Minibinder variants against an alphaproteobacterial glutaredoxin

The target is glutaredoxin from Alphaproteobacteria.

Target sequence: MSGIHEFIDNEVKTNDVVLFMKGTPQFPQCGFSGQVVQILDYLGVDYKGVNVLADAEIRQGIKDYSNWPTIPQLYVKGEFVGGCDIVREMFQSGELQTHLQGQGVAVRGAA

Starting binder sequence: SKEKRELAERLVRKYMNAFFYYLDRGNSEGFLNALASYVSEVEKTKSNRVILIILRAGLHAVYERADRLPLTKQQAEVIEKAAARLKELIAKYQ

Predicted starting complex, target first:
């Protein structure tokens, strides 16, 4: 297991919600990453953003780790949830909110 | 649903290595054959919502792969054909 795989595994397992993204939550550098940030901000979710542009090993490593070909990637309680298109669909249907709540993650307006 | 989401993830994962293999080699015929198989299996889901998720993920993956490499002429041609076909399919199901 590579050092980068260990790093990614640790990040997703020790933080409740992790978003691997292009840029930072304050300054997304890709529209796909920005859309997920907007969703998480709207829901009031506390999450850790990991900027894959800061390290090419992270950018390739996260794709290998999840066997998923695109950025961003959302993880909840160590589980890969999806990239932008899946997360957006889940948000629009209400499934993202239900999933987060079912995992014990605080969500704004859930009550 | 969770079942449809898991199916979408499985199908994307199943086909992306073949797409990247043919894209990397500039092989348009190989790519289009793999794409036809992908579309055939995706359409079996019978849900336009699920079909669109999977097709858009495919298009996104093609662009993500292209962003990583300096492209030969042959690779650029495969990317162009791949994107055009995927966009056509996405429009069909919207």

All structures and binding effects here are model predictions, so experiments might show something different.

The first mutant carries R13->E in helix 1 of the binder. In the starting design, which serves as the parent, R13 hydrogen bonds to the backbone of target S66 and N67 and rests against N67 and W68. By the model, the mutant is far less likely to bind, and it is dropped. It has no reliable placement on the target, so its contacts are unknown. A carboxylate may be repelled by the backbone carbonyl oxygens that accept hydrogen bonds from arginine.

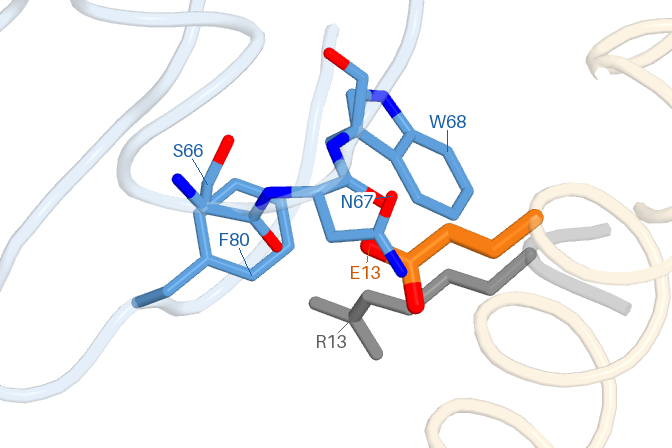
Binder R13->E overlaid on the parent's pose, with the old side chain in gray, the new one in orange and target S66, N67, W68 and F80 in blue. Each close-up shows one of several predicted models, with close polar atoms joined by dashes; the text counts only contacts that most of the models share.

R13->Y puts an aromatic ring in place of the same arginine, beside target S66, N67 and W68. This replacement is predicted to destabilize the complex greatly, and R13 stays. The model again settles on no trustworthy arrangement. Possibly a wide, rigid ring cannot fit along this stretch of the target as a flexible chain can.

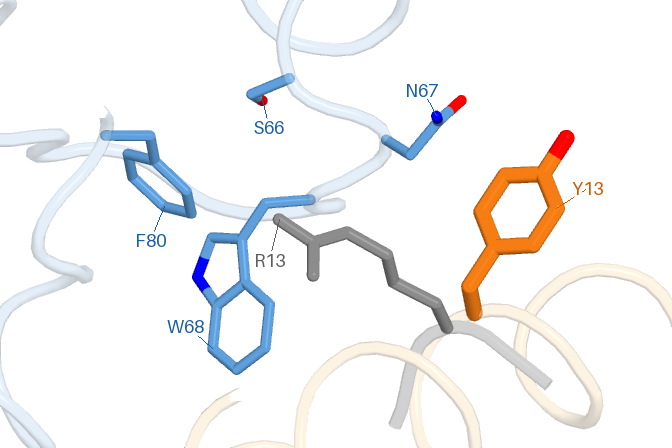
Binder R13->Y beside target S66, N67, W68 and F80.

S1->K changes the binder's first residue, which makes a backbone hydrogen bond with target E95. The model rates the mutant less likely to bind, so serine is kept. A lysine near a glutamate might be expected to form a salt bridge, but no dependable structure emerges, and the loss goes unexplained.

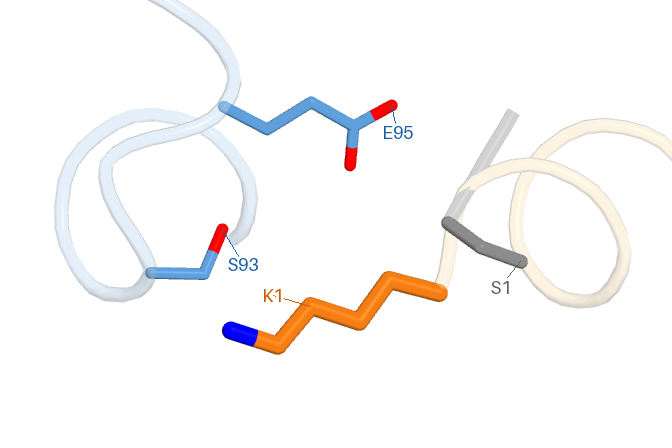
Binder S1->K near target S93 and E95.

R5->Y replaces a helix 1 arginine that lies against target I86 and M90. A large stabilization of the complex is predicted, and this mutant becomes the parent. Y5 keeps those contacts, extends to target E89 and E95, and hydrogen bonds to E95, while binder K4 gains a salt bridge to E95. The ring probably covers the nonpolar I86 and M90 better than a charged side chain does, with its hydroxyl suited to the acidic rim of the patch.

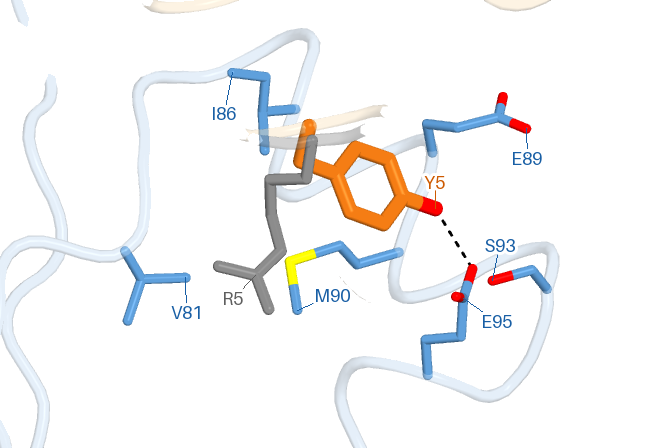
Binder R5->Y among target V81, I86, E89, M90, S93 and E95.

In V12->D, the binder trades a valine that touches target W68 and P69 for an aspartate. Binding becomes much less likely in the model, and the parent is unchanged. The mutant cannot be placed with confidence. The likely cost is that a charged group would have to shed water to sit against the tryptophan and proline rings, which offer no opposite charge.

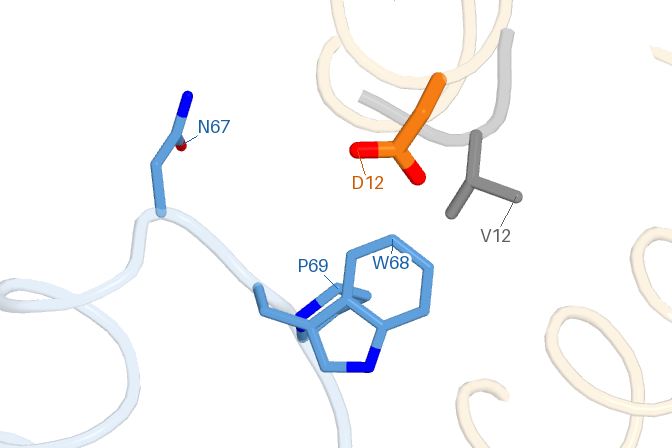
Binder V12->D overlaid on the parent's pose, with target N67, W68 and P69.

I53->L alters a residue in binder helix 3 that contacts target E89. The replacement is predicted to stabilize the complex and is carried forward with Y5. L53 reaches target D85 and I86 as well as E89. Elsewhere, binder K4 gains a salt bridge to target E89, binder Y5 hydrogen bonds to target S93, binder A57 shifts from target W68 to D85, and binder E9 leaves target F80. Moving the branch one carbon outward seems to seat the binder better against this target helix.

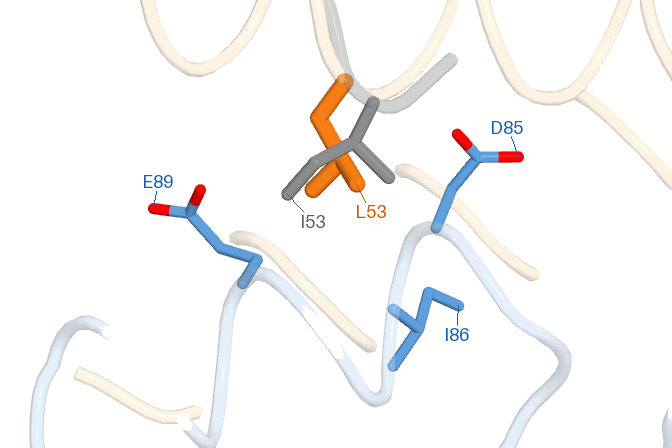
Binder I53->L against target D85, I86 and E89.

D67->E lengthens a helix 3 acid that forms salt bridges with target K22 and R59. This mutant is less likely to bind, by the model, and is set aside. E67 keeps both bridges, but its surroundings shift. Binder F20 and E64 gain packing, while binder R68 approaches the like charge of target R59, binder K4 and R49 lose interactions with target E89, and binder N17 loses its hydrogen bond to target N67. Those indirect changes may account for the cost in this parent.

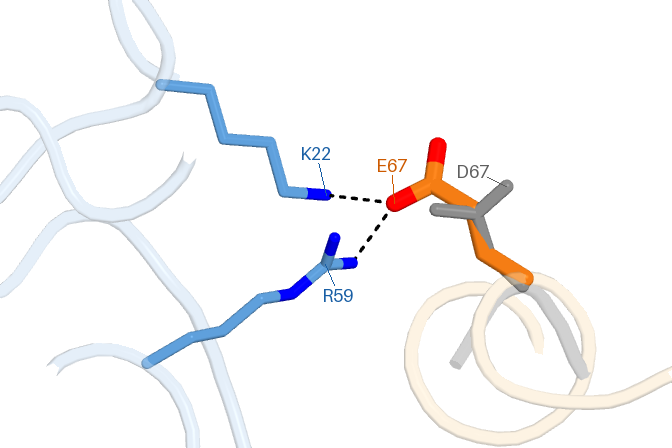
Binder D67->E with target K22 and R59.

R13->S shortens the binder arginine that bonds to the backbone of target S66 and N67 and leans on N67 and W68. Predicted stability is about the same, and the parent keeps R13. S13 touches only target N67, whose backbone now bonds to binder N17, and some packing is gained and lost nearby. The arginine's hydrogen bonds thus appear dispensable here. Although the parent has changed since glutamate and tyrosine were tried, their penalties probably reflect the charge or bulk they introduce.

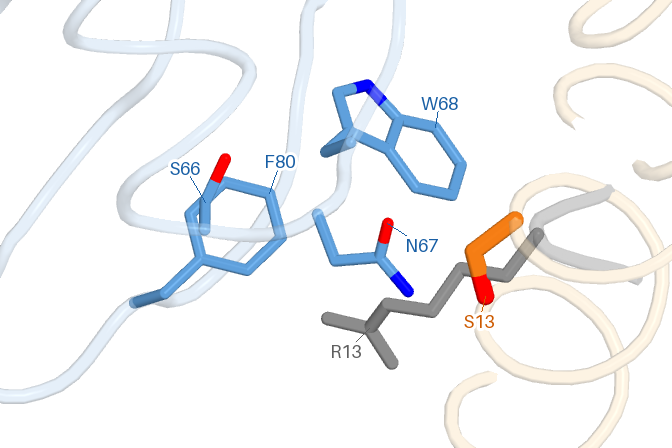
Binder R13->S beside target S66, N67, W68 and F80.

L53->F enlarges the binder leucine nestled among target D85, I86 and E89. The model predicts a severely destabilized complex, so L53 remains. No reliable bound structure is available. With leucine preferred over both isoleucine and phenylalanine, the site appears to select for shape, and it may lack room for a ring.

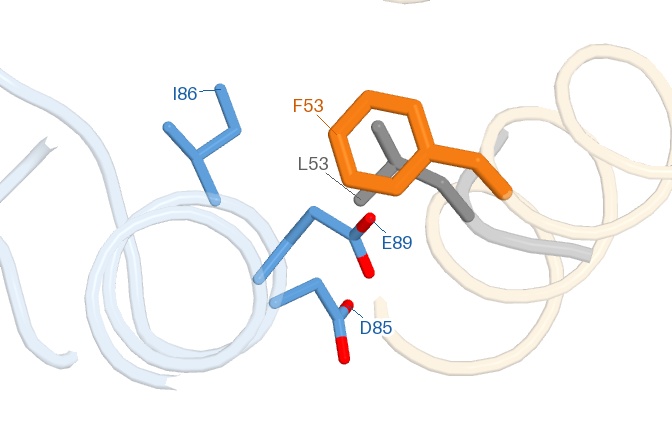
Binder L53->F against target D85, I86 and E89.

H60->D replaces a helix 3 histidine that, in the current parent, touches target F32 and T70 and hydrogen bonds to D85. The mutant is far less likely to bind according to the model, and it is discarded. Its position on the target is uncertain. Aspartate would plausibly give up the ring's packing and face target D85 with a repelling charge.

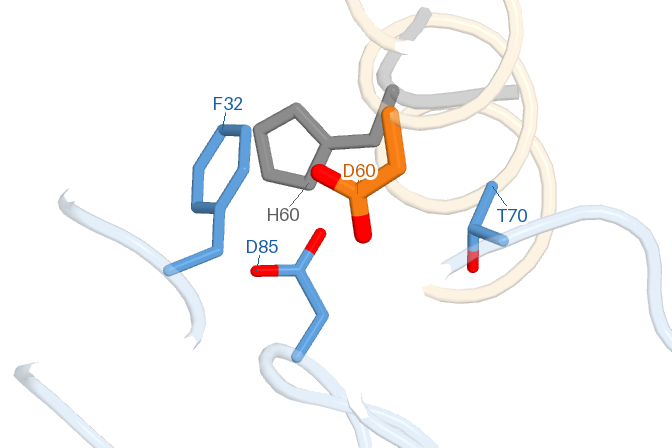
Binder H60->D near target F32, T70 and D85.

A57->P changes a binder alanine that sits against target D85. It is predicted to destabilize the complex, and alanine is retained. P57 touches both W68 and D85 on the target, but binder L53 loses target D85 and binder N17 loses its bond to target N67. Proline lacks the amide hydrogen that a helix normally uses, so a distortion of helix 3 may outweigh the added contact.

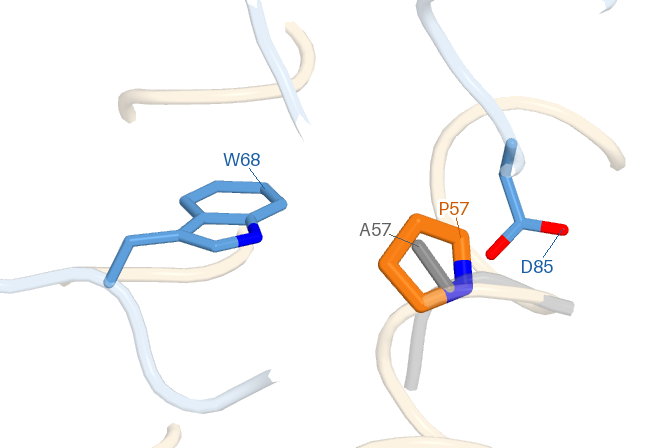
Binder A57->P with target W68 and D85.

M16->Y swaps a helix 1 methionine lying on target P69 for tyrosine. By the model, binding is less likely, and the parent stands. Y16 still touches P69 and finds no new partner. Binder E64 gains contact with target T70, but binder N17 loses its bond to target N67 and binder R68 nears target R59. The stiffer ring may nudge the interface, though the local contacts give no clear reason.

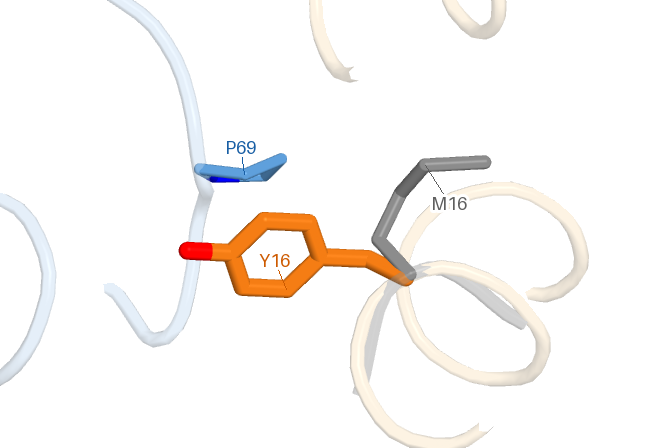
Binder M16->Y next to target P69.

A8->M extends a helix 1 alanine that only grazes target W68 and I86. The predicted result is a large destabilization, and the mutant is dropped. M8 does press against both residues, yet binder L53 loses target I86, and the hydrogen bonds from binder Y5 and N17 to target S93 and N67 disappear. Methionine probably acts as a wedge, making its own contacts at the expense of its neighbours'.

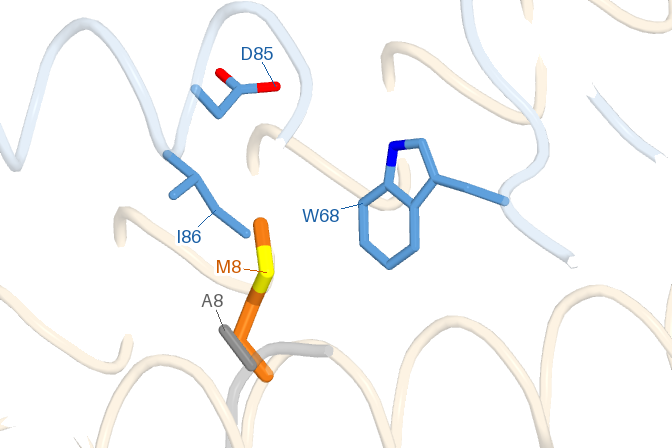
Binder A8->M among target W68, D85 and I86.

E9->K reverses the charge of a helix 1 residue that rests on target W68 and I86. The model finds this mutant more likely to bind, and it becomes the parent, carrying Y5, K9 and L53. K9 keeps those contacts, adds target F80, and hydrogen bonds to the backbone of F80 and V81. Other contacts shift in both directions, and binder E6 comes near the like charge of target E79. Lysine likely suits the site because its carbon chain can lie across nonpolar residues while its amine reaches the strand's carbonyl oxygens.

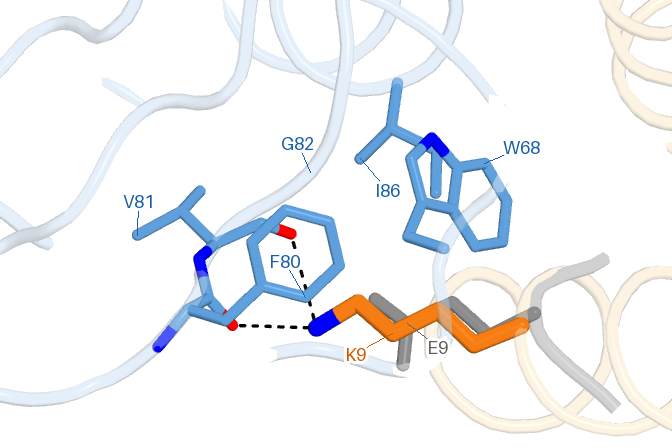
Binder E9->K with target W68, F80, V81, G82 and I86.

L69->K changes a binder loop residue that has no lasting contact with the target. The modelled likelihood of binding is essentially unchanged, and L69 stays. K69 also makes no persistent contact. Neighbouring binder R68 loses its hydrogen bond to target Q60, which suggests that this bond contributes little.

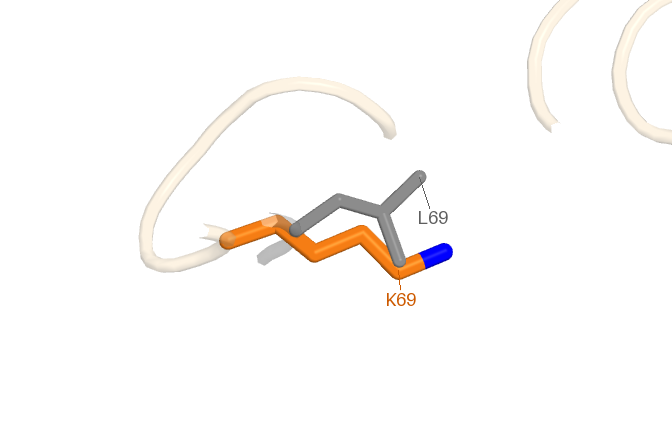
Binder L69->K, with no target residue close enough to draw.

Y5->D replaces the binder tyrosine that covers target I86, E89, M90 and E95 and hydrogen bonds to S93 and E95. The complex is predicted to be strongly destabilized, so Y5 is kept. D5 packs only against target I86 and brings its charge close to E89 and E95. Lost packing, lost hydrogen bonds and repulsion probably all contribute.

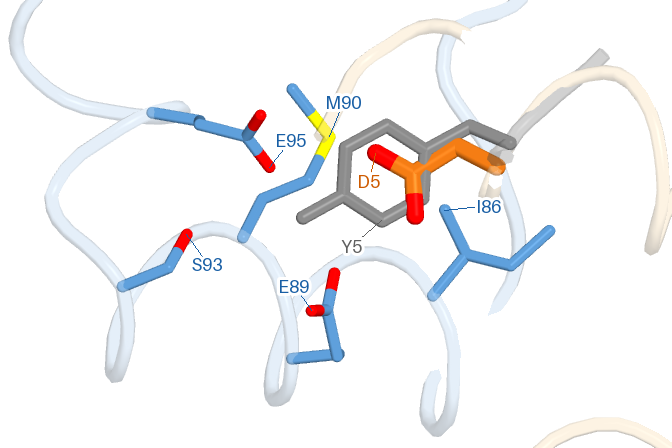
Binder Y5->D among target I86, E89, M90, S93 and E95.

F31->A trims a phenylalanine in binder helix 2 that does not consistently touch the target. This replacement is predicted to stabilize the complex, and it joins the parent. A31 makes no steady contact either. Elsewhere, binder A8 settles onto target I86, binder N17 bonds to the side chain and backbone of target N67, and binder E6 moves away from target E79, while binder M16 leaves target P69. A change in how the binder's helices pack together could be responsible, but the contacts do not establish it.

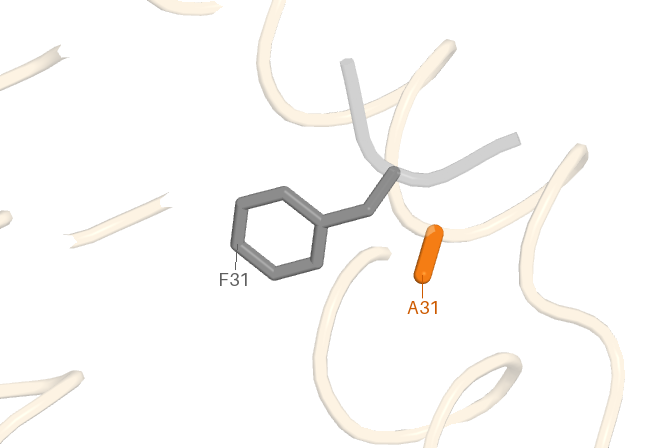
Binder F31->A, with no target residue close enough to draw.

D67->E is made again, now in the parent that includes K9 and A31, where binder D67 still pairs with target K22 and R59. By the model, the mutant is about as likely to bind as the parent, and D67 is retained. E67 holds both salt bridges, and binder R68 moves away from the like charge of target K63. The earlier penalty does not recur, which suggests that the effect of the extra length depends on the rest of the binder.

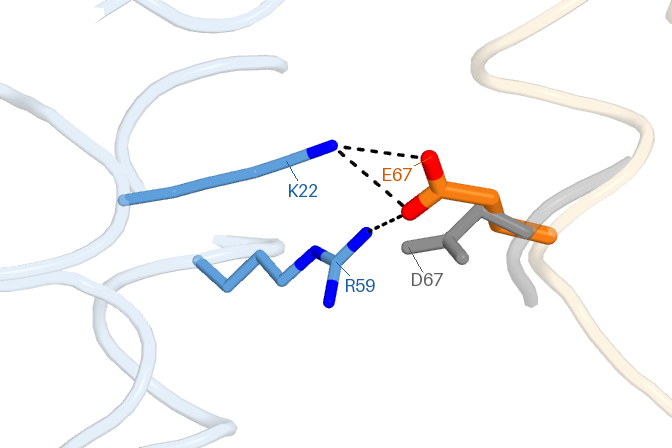
Binder D67->E beside target K22 and R59.

The best design overall combines R5->Y, E9->K, F31->A and I53->L. The model rates it far more likely to bind than the starting design and predicts its interface with confidence.

Final binder sequence: SKEKYELAKRLVRKYMNAFFYYLDRGNSEGALNALASYVSEVEKTKSNRVILLILRAGLHAVYERADRLPLTKQQAEVIEKAAARLKELIAKYQ

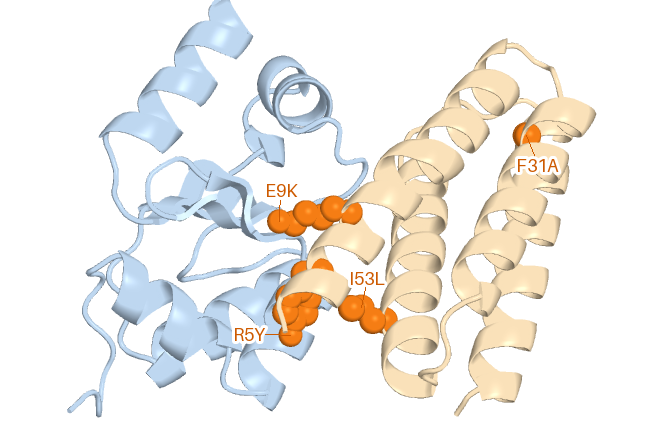
The whole final complex, with the target in pale blue, the binder in pale orange and the side chains that differ from the start as orange spheres.

The predictions favor a binder whose helices 1 and 3 cover target W68, P69, I86 and M90 and make polar contacts around them. On helix 1, the largest predicted gain comes from tyrosine at position 5, with its ring on target I86 and M90 and hydrogen bonds to S93 and E95. Binder position 9 favors lysine, which reaches the backbone of target F80 and V81. Position 12 prefers nonpolar valine to an acid, position 8 prefers small alanine to methionine, and position 13 accepts arginine or serine.

On helix 3, the model favors leucine at binder position 53, against target D85, I86 and E89, and histidine over aspartate at position 60, next to target F32 and D85. Binder E64 and D67 meet the basic patch of target K22, R59 and K63, although E64 is never varied and a longer acid at 67 brings no gain. Away from the interface, alanine is preferred to phenylalanine at binder position 31.

The predictions argue against acids at binder positions 5, 12, 13 and 60, against the aromatic rings tried at 13, 16 and 53, and against proline at 57. Added contact at one position appears to help only when the rest of the interface can stay seated.